# A minibinder against Acidobacteriaceae quercetin 2,3-dioxygenase

A loop phenylalanine stood out at this site on quercetin 2,3-dioxygenase from an Acidobacteriaceae bacterium. It lay beside a patch of largely hydrophobic β-strand side chains, across which an 88-residue minibinder placed two of its helices. All structures here were modelled, and every outcome reflects a prediction about the interface rather than a measured affinity.

Target sequence (possibly one domain of the protein): MTIHADSSDTAGQFAMLELEGSTGGEPPLHVHRNEDEFFLVLEGRLKVLRGTEELMLEAGDSAFLPRNIAHTFKIVSKRARFLNCITPAGFEQFFRDLGQAAGPDGVLREPGKPFSTEEMIRLAGLYACTLMP

Starting binder: SRLSAADRRFLEFERNARAYVEPFRRAVEKIAPDLSDRQLETLFAVARENLVESYRAAGGERDPRIERVLLRQLRQLARDREEIRRAR

Binder helix 1 ran from the target's Gln13 and Phe14 past Met16 and His4 toward Arg81. Helix 2 lay over the target's Leu40, Phe38 and Thr87. At each step a script made one replacement in the binder, and the variant was compared with the incumbent, the best design up to that point.

## The middle of helix 1

Step 1 was Pro23→Asn, at a proline that rested against Asp9 and Thr10 in a short helix of the target. The result was a large predicted loss. Asn23 hydrogen-bonded to target Gln13 and touched Thr10 and Phe14, but gave up Asp9. Its neighbours shifted too: binder Phe24 left target Met16, and binder Ala27 moved from target His4 to Phe14. Proline tends to bend a helix, so it may have shaped helix 1 to this surface in a way that new hydrogen bonds could not make up for.

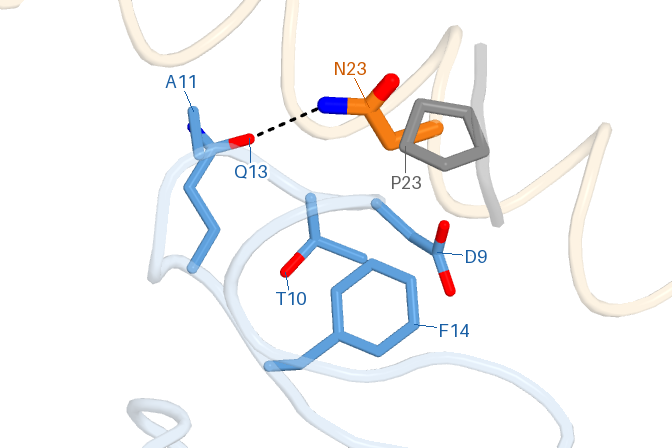
Pro23→Asn near target Asp9, Thr10, Gln13 and Phe14, with the old side chain in gray, the new one in orange and target residues in blue. Dashes in these pictures mark polar contacts in a single prediction; the discussion ignores those that don't recur across predictions.

Step 2, Phe24→Trp, enlarged the ring that sat on target Phe14 and Met16. This variant ranked far lower. Tryptophan kept both partners and reached target Cys85, but binder Asn16 lost its packing on target Gln13, and Tyr20 lost its packing on Gln13 and Phe14. The bulkier ring probably pushed that stretch of helix away from the loop.

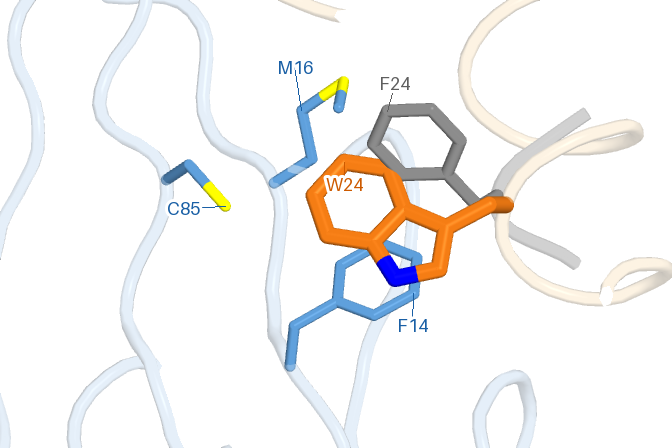
Phe24→Trp with target Phe14, Met16 and Cys85.

Binder Ala27 nestled against target His4 and Met16, and step 3 tested Ala27→Asn. The replacement was predicted to weaken binding greatly, and the variant could not be placed on the target with confidence. Judging from the alanine's surroundings, there may have been too little room for a larger, polar side chain.

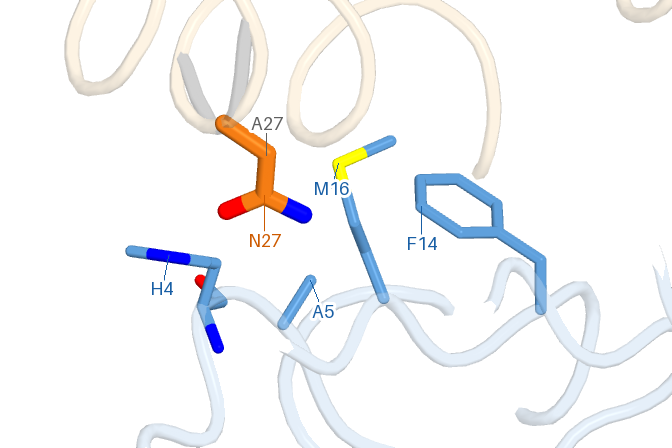
Ala27→Asn, with the variant laid onto the earlier design's pose, beside target His4, Ala5, Phe14 and Met16.

Step 4 returned to the ring on target Phe14 and Met16 with Phe24→Gly. The predicted effect was strongly negative, and no reliable binding arrangement emerged. Glycine removes the hydrophobic surface and also tends to destabilize helices. Together with the tryptophan result, this suggested a space closely matched to phenylalanine.

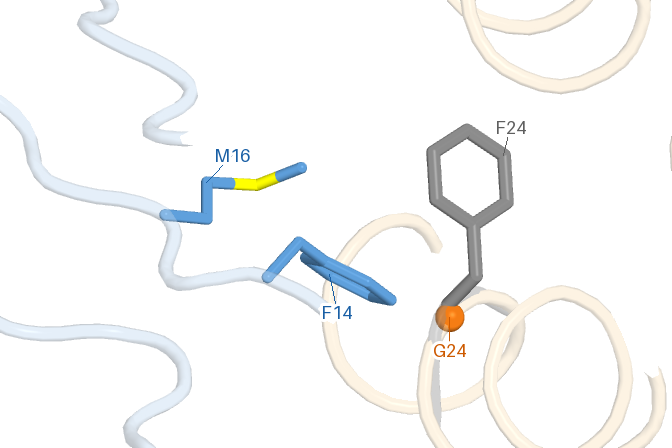
Phe24→Gly with target Phe14 and Met16.

## The end of helix 1, the adjoining loop and helix 3

In step 5, Asp34→Asn removed the charge that formed a salt bridge with target Arg81. The ranking stayed about level. Asn34 only brushed the arginine, and binder Ala27 lost its contact with target His4. The salt bridge apparently contributed little, as is common where water can compete for both charges.

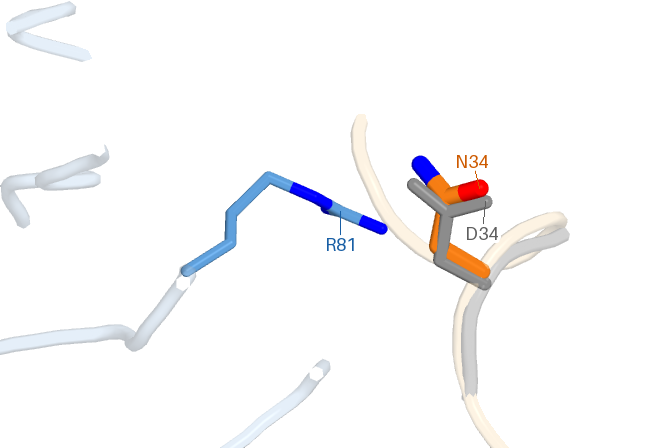
Asp34→Asn beside target Arg81.

Step 6, Glu67→Arg, reversed a charge on helix 3, at a position with no lasting contact with the target. It ranked higher and became the incumbent. The arginine made no steady contact either, so the interface did not explain the gain. An effect on the binder's own fold or on long-range electrostatics was possible, but neither was demonstrated.

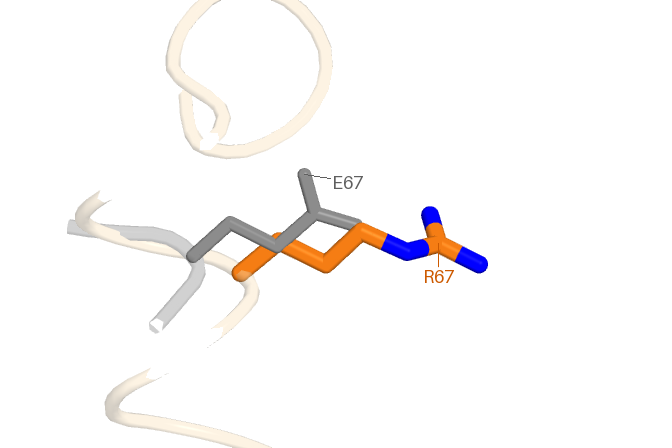
Glu67→Arg, with no target residue close enough to be drawn.

Leu35, in the binder loop after helix 1, only grazed target Leu42. Step 7 made the replacement Leu35→Tyr, and a large predicted loss followed. Tyr35 did settle against Leu42, so the contacts offered no clear cause. Perhaps the bulky ring disturbed the turn between the two binding helices.

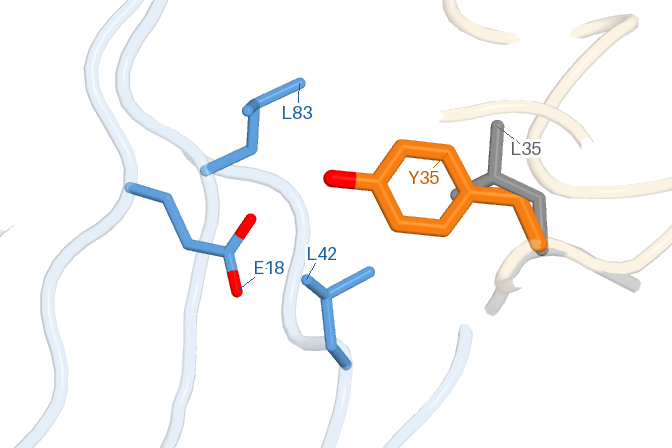
Leu35→Tyr near target Glu18, Leu42 and Leu83.

## Around target Thr87, Gln13 and Phe38

Step 8 was Asn50→Gly, on helix 2, where the asparagine hydrogen-bonded to target Thr87. The variant ranked much lower. Glycine had no persistent contact with the target. The cost could have come from losing a side chain that reached Thr87, from a more flexible helix, or from both, and this step could not single out the hydrogen bond.

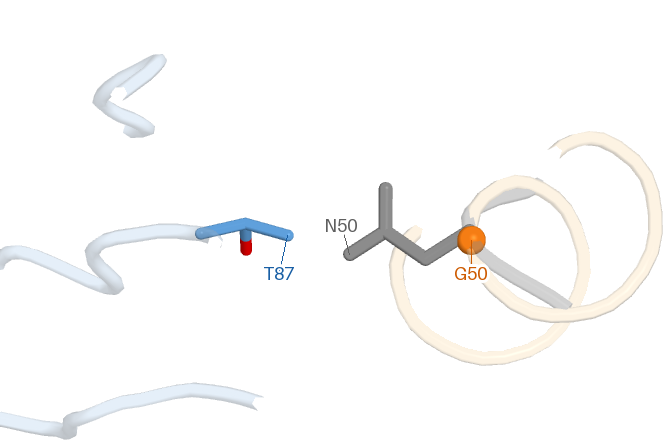
Asn50→Gly beside target Thr87.

Step 9 introduced Asn16→Thr where helix 1 leaned on target Gln13. The predicted effect was negative. Threonine still lay against Gln13, leaving little in the contacts to account for the drop. Its side chain branches close to the backbone, which may have suited this helical position poorly.

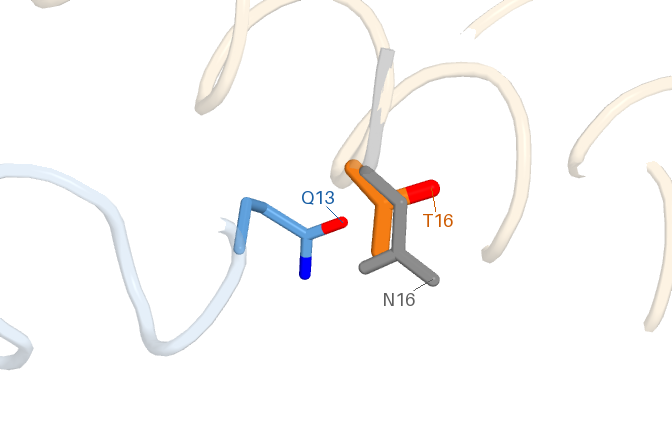
Asn16→Thr beside target Gln13.

Val46 on helix 2 touched target Phe38, and step 10 changed it by Val46→His. This was predicted to strengthen binding, and the variant became the incumbent, carrying Arg67 with it. His46 met both Phe38 and Phe64 of the target. Nearby, binder Thr42 gained target Leu40 and binder Leu43 gained target Met16. The flat imidazole ring likely covered aromatic surface beyond valine's reach and helped helix 2 sit more closely on the strands.

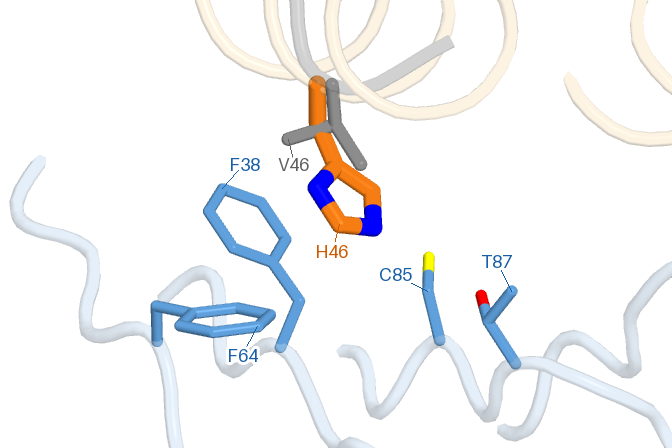
Val46→His with target Phe38, Phe64, Cys85 and Thr87.

## Along the flanks of helix 1

Step 11, Ile31→Leu, reshaped the side chain lying on target His4 and Leu83. The predicted effect was neutral, and the incumbent was kept. Leucine held both contacts, although binder Lys30 lost its hydrogen bond to the backbone of target His4 and binder Leu43 slipped off target Met16. Either aliphatic shape seemed able to fill this spot.

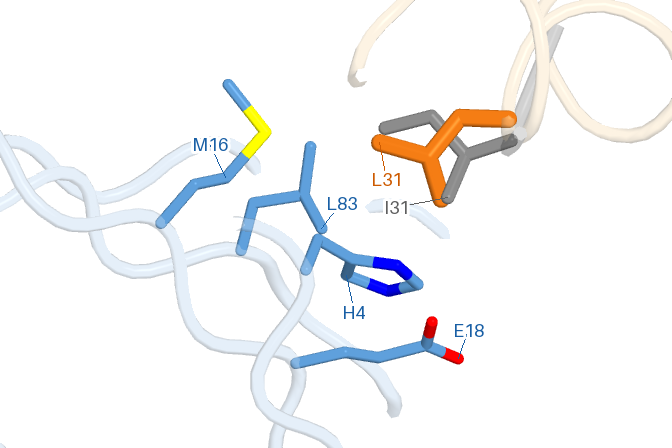
Ile31→Leu with target His4, Met16, Glu18 and Leu83.

Binder Ala19 lay just within reach of target Thr10, Ala11 and Gln13. With Ala19→Asn in step 12, the design ranked about where it had before. Asn19 made firmer contact with Ala11, while binder Leu43 lost target Met16. The position probably had enough open space to accept an amide without profiting from it.

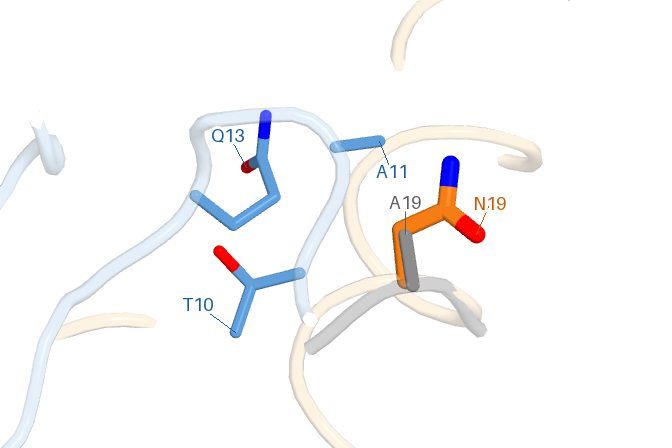
Ala19→Asn near target Thr10, Ala11 and Gln13.

Step 13 tested Arg26→Tyr at a residue that made only glancing contact with target Asp9. There was no clear predicted gain or loss. Tyrosine found no regular partner, and binder Lys30 came to rest against target His4. Despite their opposite charges, the arginine and Asp9 seemed to have added little as a pair.

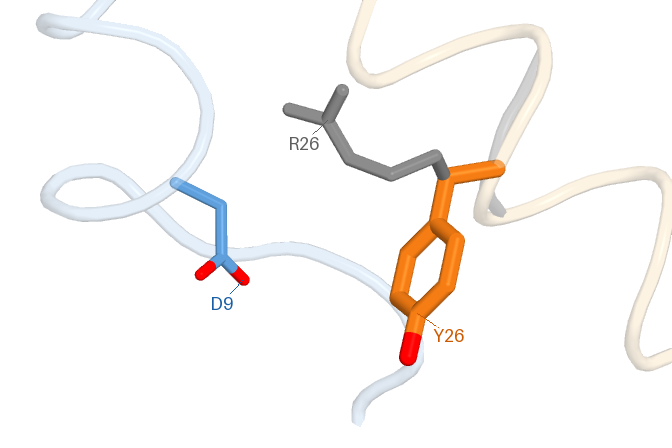
Arg26→Tyr near target Asp9.

In step 14, Asp34→Arg reversed the charge of a residue that both lay against target Arg81 and formed a salt bridge with it. Predicted binding was essentially unchanged. Arg34 paired with target Glu18 instead, while sitting close to the like charge of Arg81, and binder Leu43 again lost target Met16. The attraction and repulsion may have cancelled. Since neutral asparagine had also been tolerated, the simpler reading was that charge mattered little here.

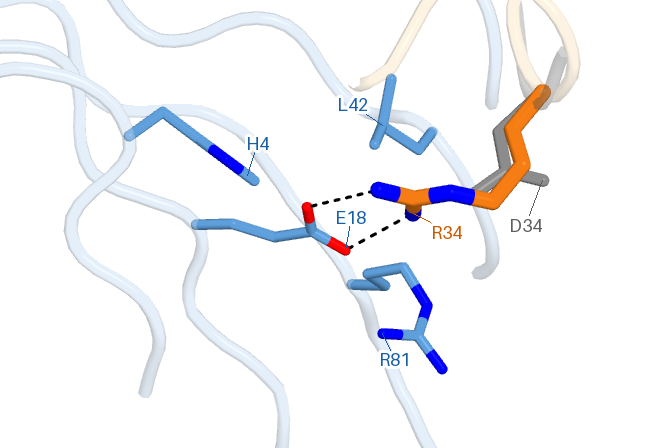
Asp34→Arg among target His4, Glu18, Leu42 and Arg81.

## The strand surface and its borders

Leu43 on helix 2 sat among target Met16, Leu40 and Leu83, and step 15 made the replacement Leu43→Ile. The variant ranked on a par with the incumbent. Isoleucine kept Met16 but traded the two leucines for target Cys85, and binder Asn50 added packing on target Thr87. One set of hydrophobic contacts apparently served as well as the other.

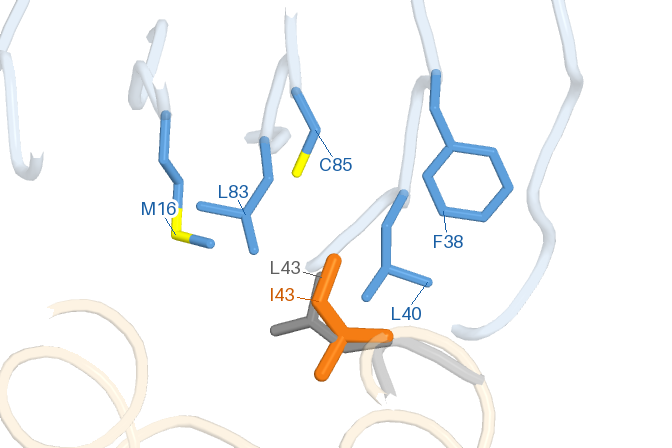
Leu43→Ile with target Met16, Phe38, Leu40, Leu83 and Cys85.

Step 16, Tyr20→Ile, removed a ring that lay across target Gln13 and Phe14. The ranking hardly moved. Ile20 retained only Gln13. Elsewhere, binder Gln39 gained packing and a backbone hydrogen bond with target Leu42, while binder Leu43 lost target Met16. The ring seemed dispensable, although the new contacts on helix 2 may have offset its absence.

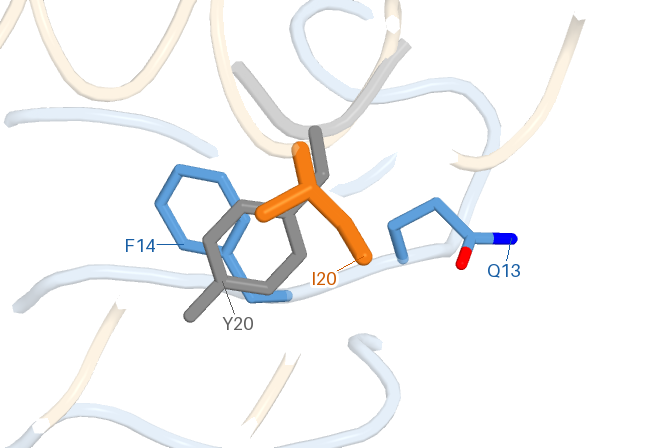
Tyr20→Ile with target Gln13 and Phe14.

Step 17 was Asn16→Asp. In the incumbent of that time, the asparagine hydrogen-bonded to target Gln13 as well as resting on it. The predicted effect was negligible. Aspartate kept the packing without the hydrogen bond. Because it closely matches asparagine in outline and threonine does not, shape may have mattered more than charge, though threonine had been tested in an earlier incumbent.

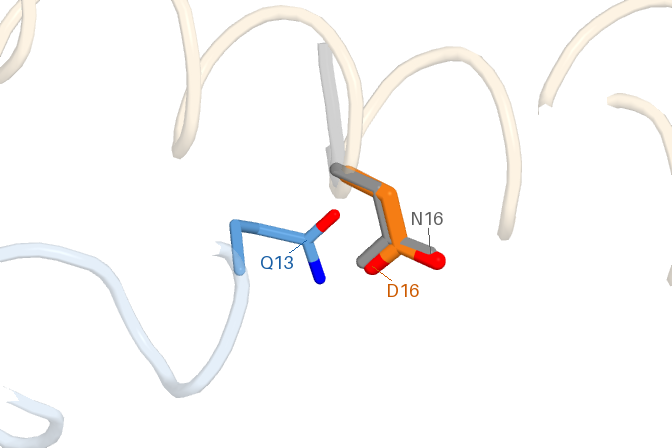
Asn16→Asp beside target Gln13.

With Asn50→Gln, step 18 lengthened the side chain that hydrogen-bonded to target Thr87. The variant ranked about the same, and the incumbent stood. Gln50 lay against Thr87 without that bond. Binder Arg38 gained packing on target Gly60, Gln39 engaged target Leu42, and Thr42 lost target Phe38. Set beside the glycine result, this suggested that a side chain reaching Thr87, or simply an intact helix, counted for more than the particular hydrogen bond.

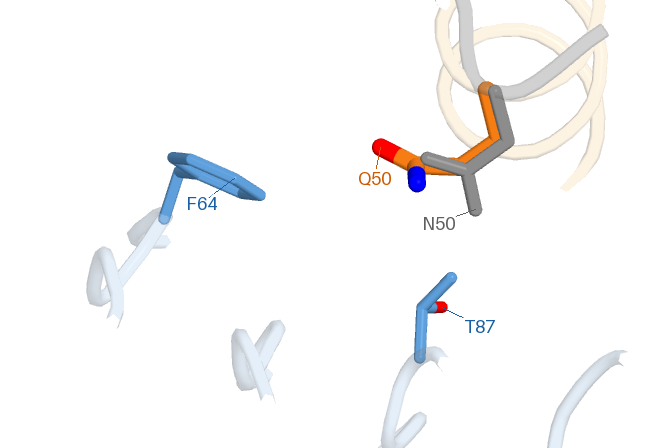
Asn50→Gln with target Phe64 and Thr87.

## The resulting complex

The best design carried Val46→His + Glu67→Arg, each of which had brought a predicted gain in its own step. It ranked far higher than the starting binder, and its interface was modelled with confidence.

Final binder: SRLSAADRRFLEFERNARAYVEPFRRAVEKIAPDLSDRQLETLFAHARENLVESYRAAGGERDPRIRRVLLRQLRQLARDREEIRRAR

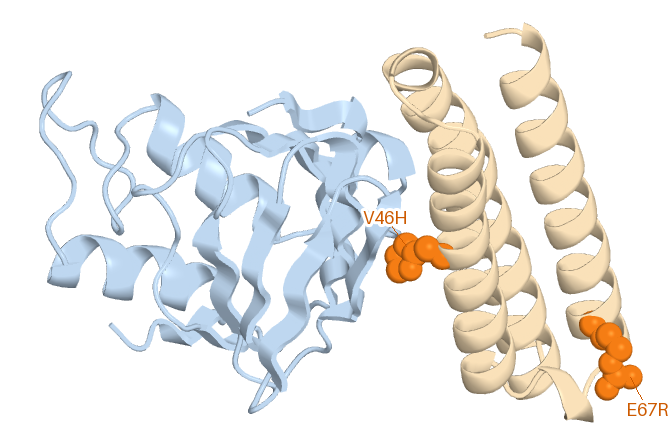
The whole final complex, with the target in pale blue, the binder in pale orange and the side chains that differ from the start as orange spheres.

## What the target wants from a binder

The predictions favored a close fit along the middle of binder helix 1: proline at 23 against target Asp9 and Thr10, phenylalanine at 24 on Phe14 and Met16, and a small alanine at 27 against His4 and Met16. Binder positions 31 and 43 covered the neighbouring hydrophobic strands and accepted either leucine or isoleucine.

On helix 2, histidine at 46 was favored over valine and spanned target Phe38 and Phe64. Position 50 suited an amide side chain able to reach target Thr87. Back on helix 1, position 16 accepted asparagine or aspartate beside target Gln13. Binder positions 19, 20, 26 and 34 tolerated the replacements tried, and arginine at 67 was favored for reasons the contacts did not reveal.

The predictions argued against glycine at binder positions 24 and 50, tryptophan at 24, asparagine at 23 or 27, tyrosine at 35 and, less sharply, threonine at 16. Extra contacts alone were a poor guide, since several variants gained them and still ranked far lower.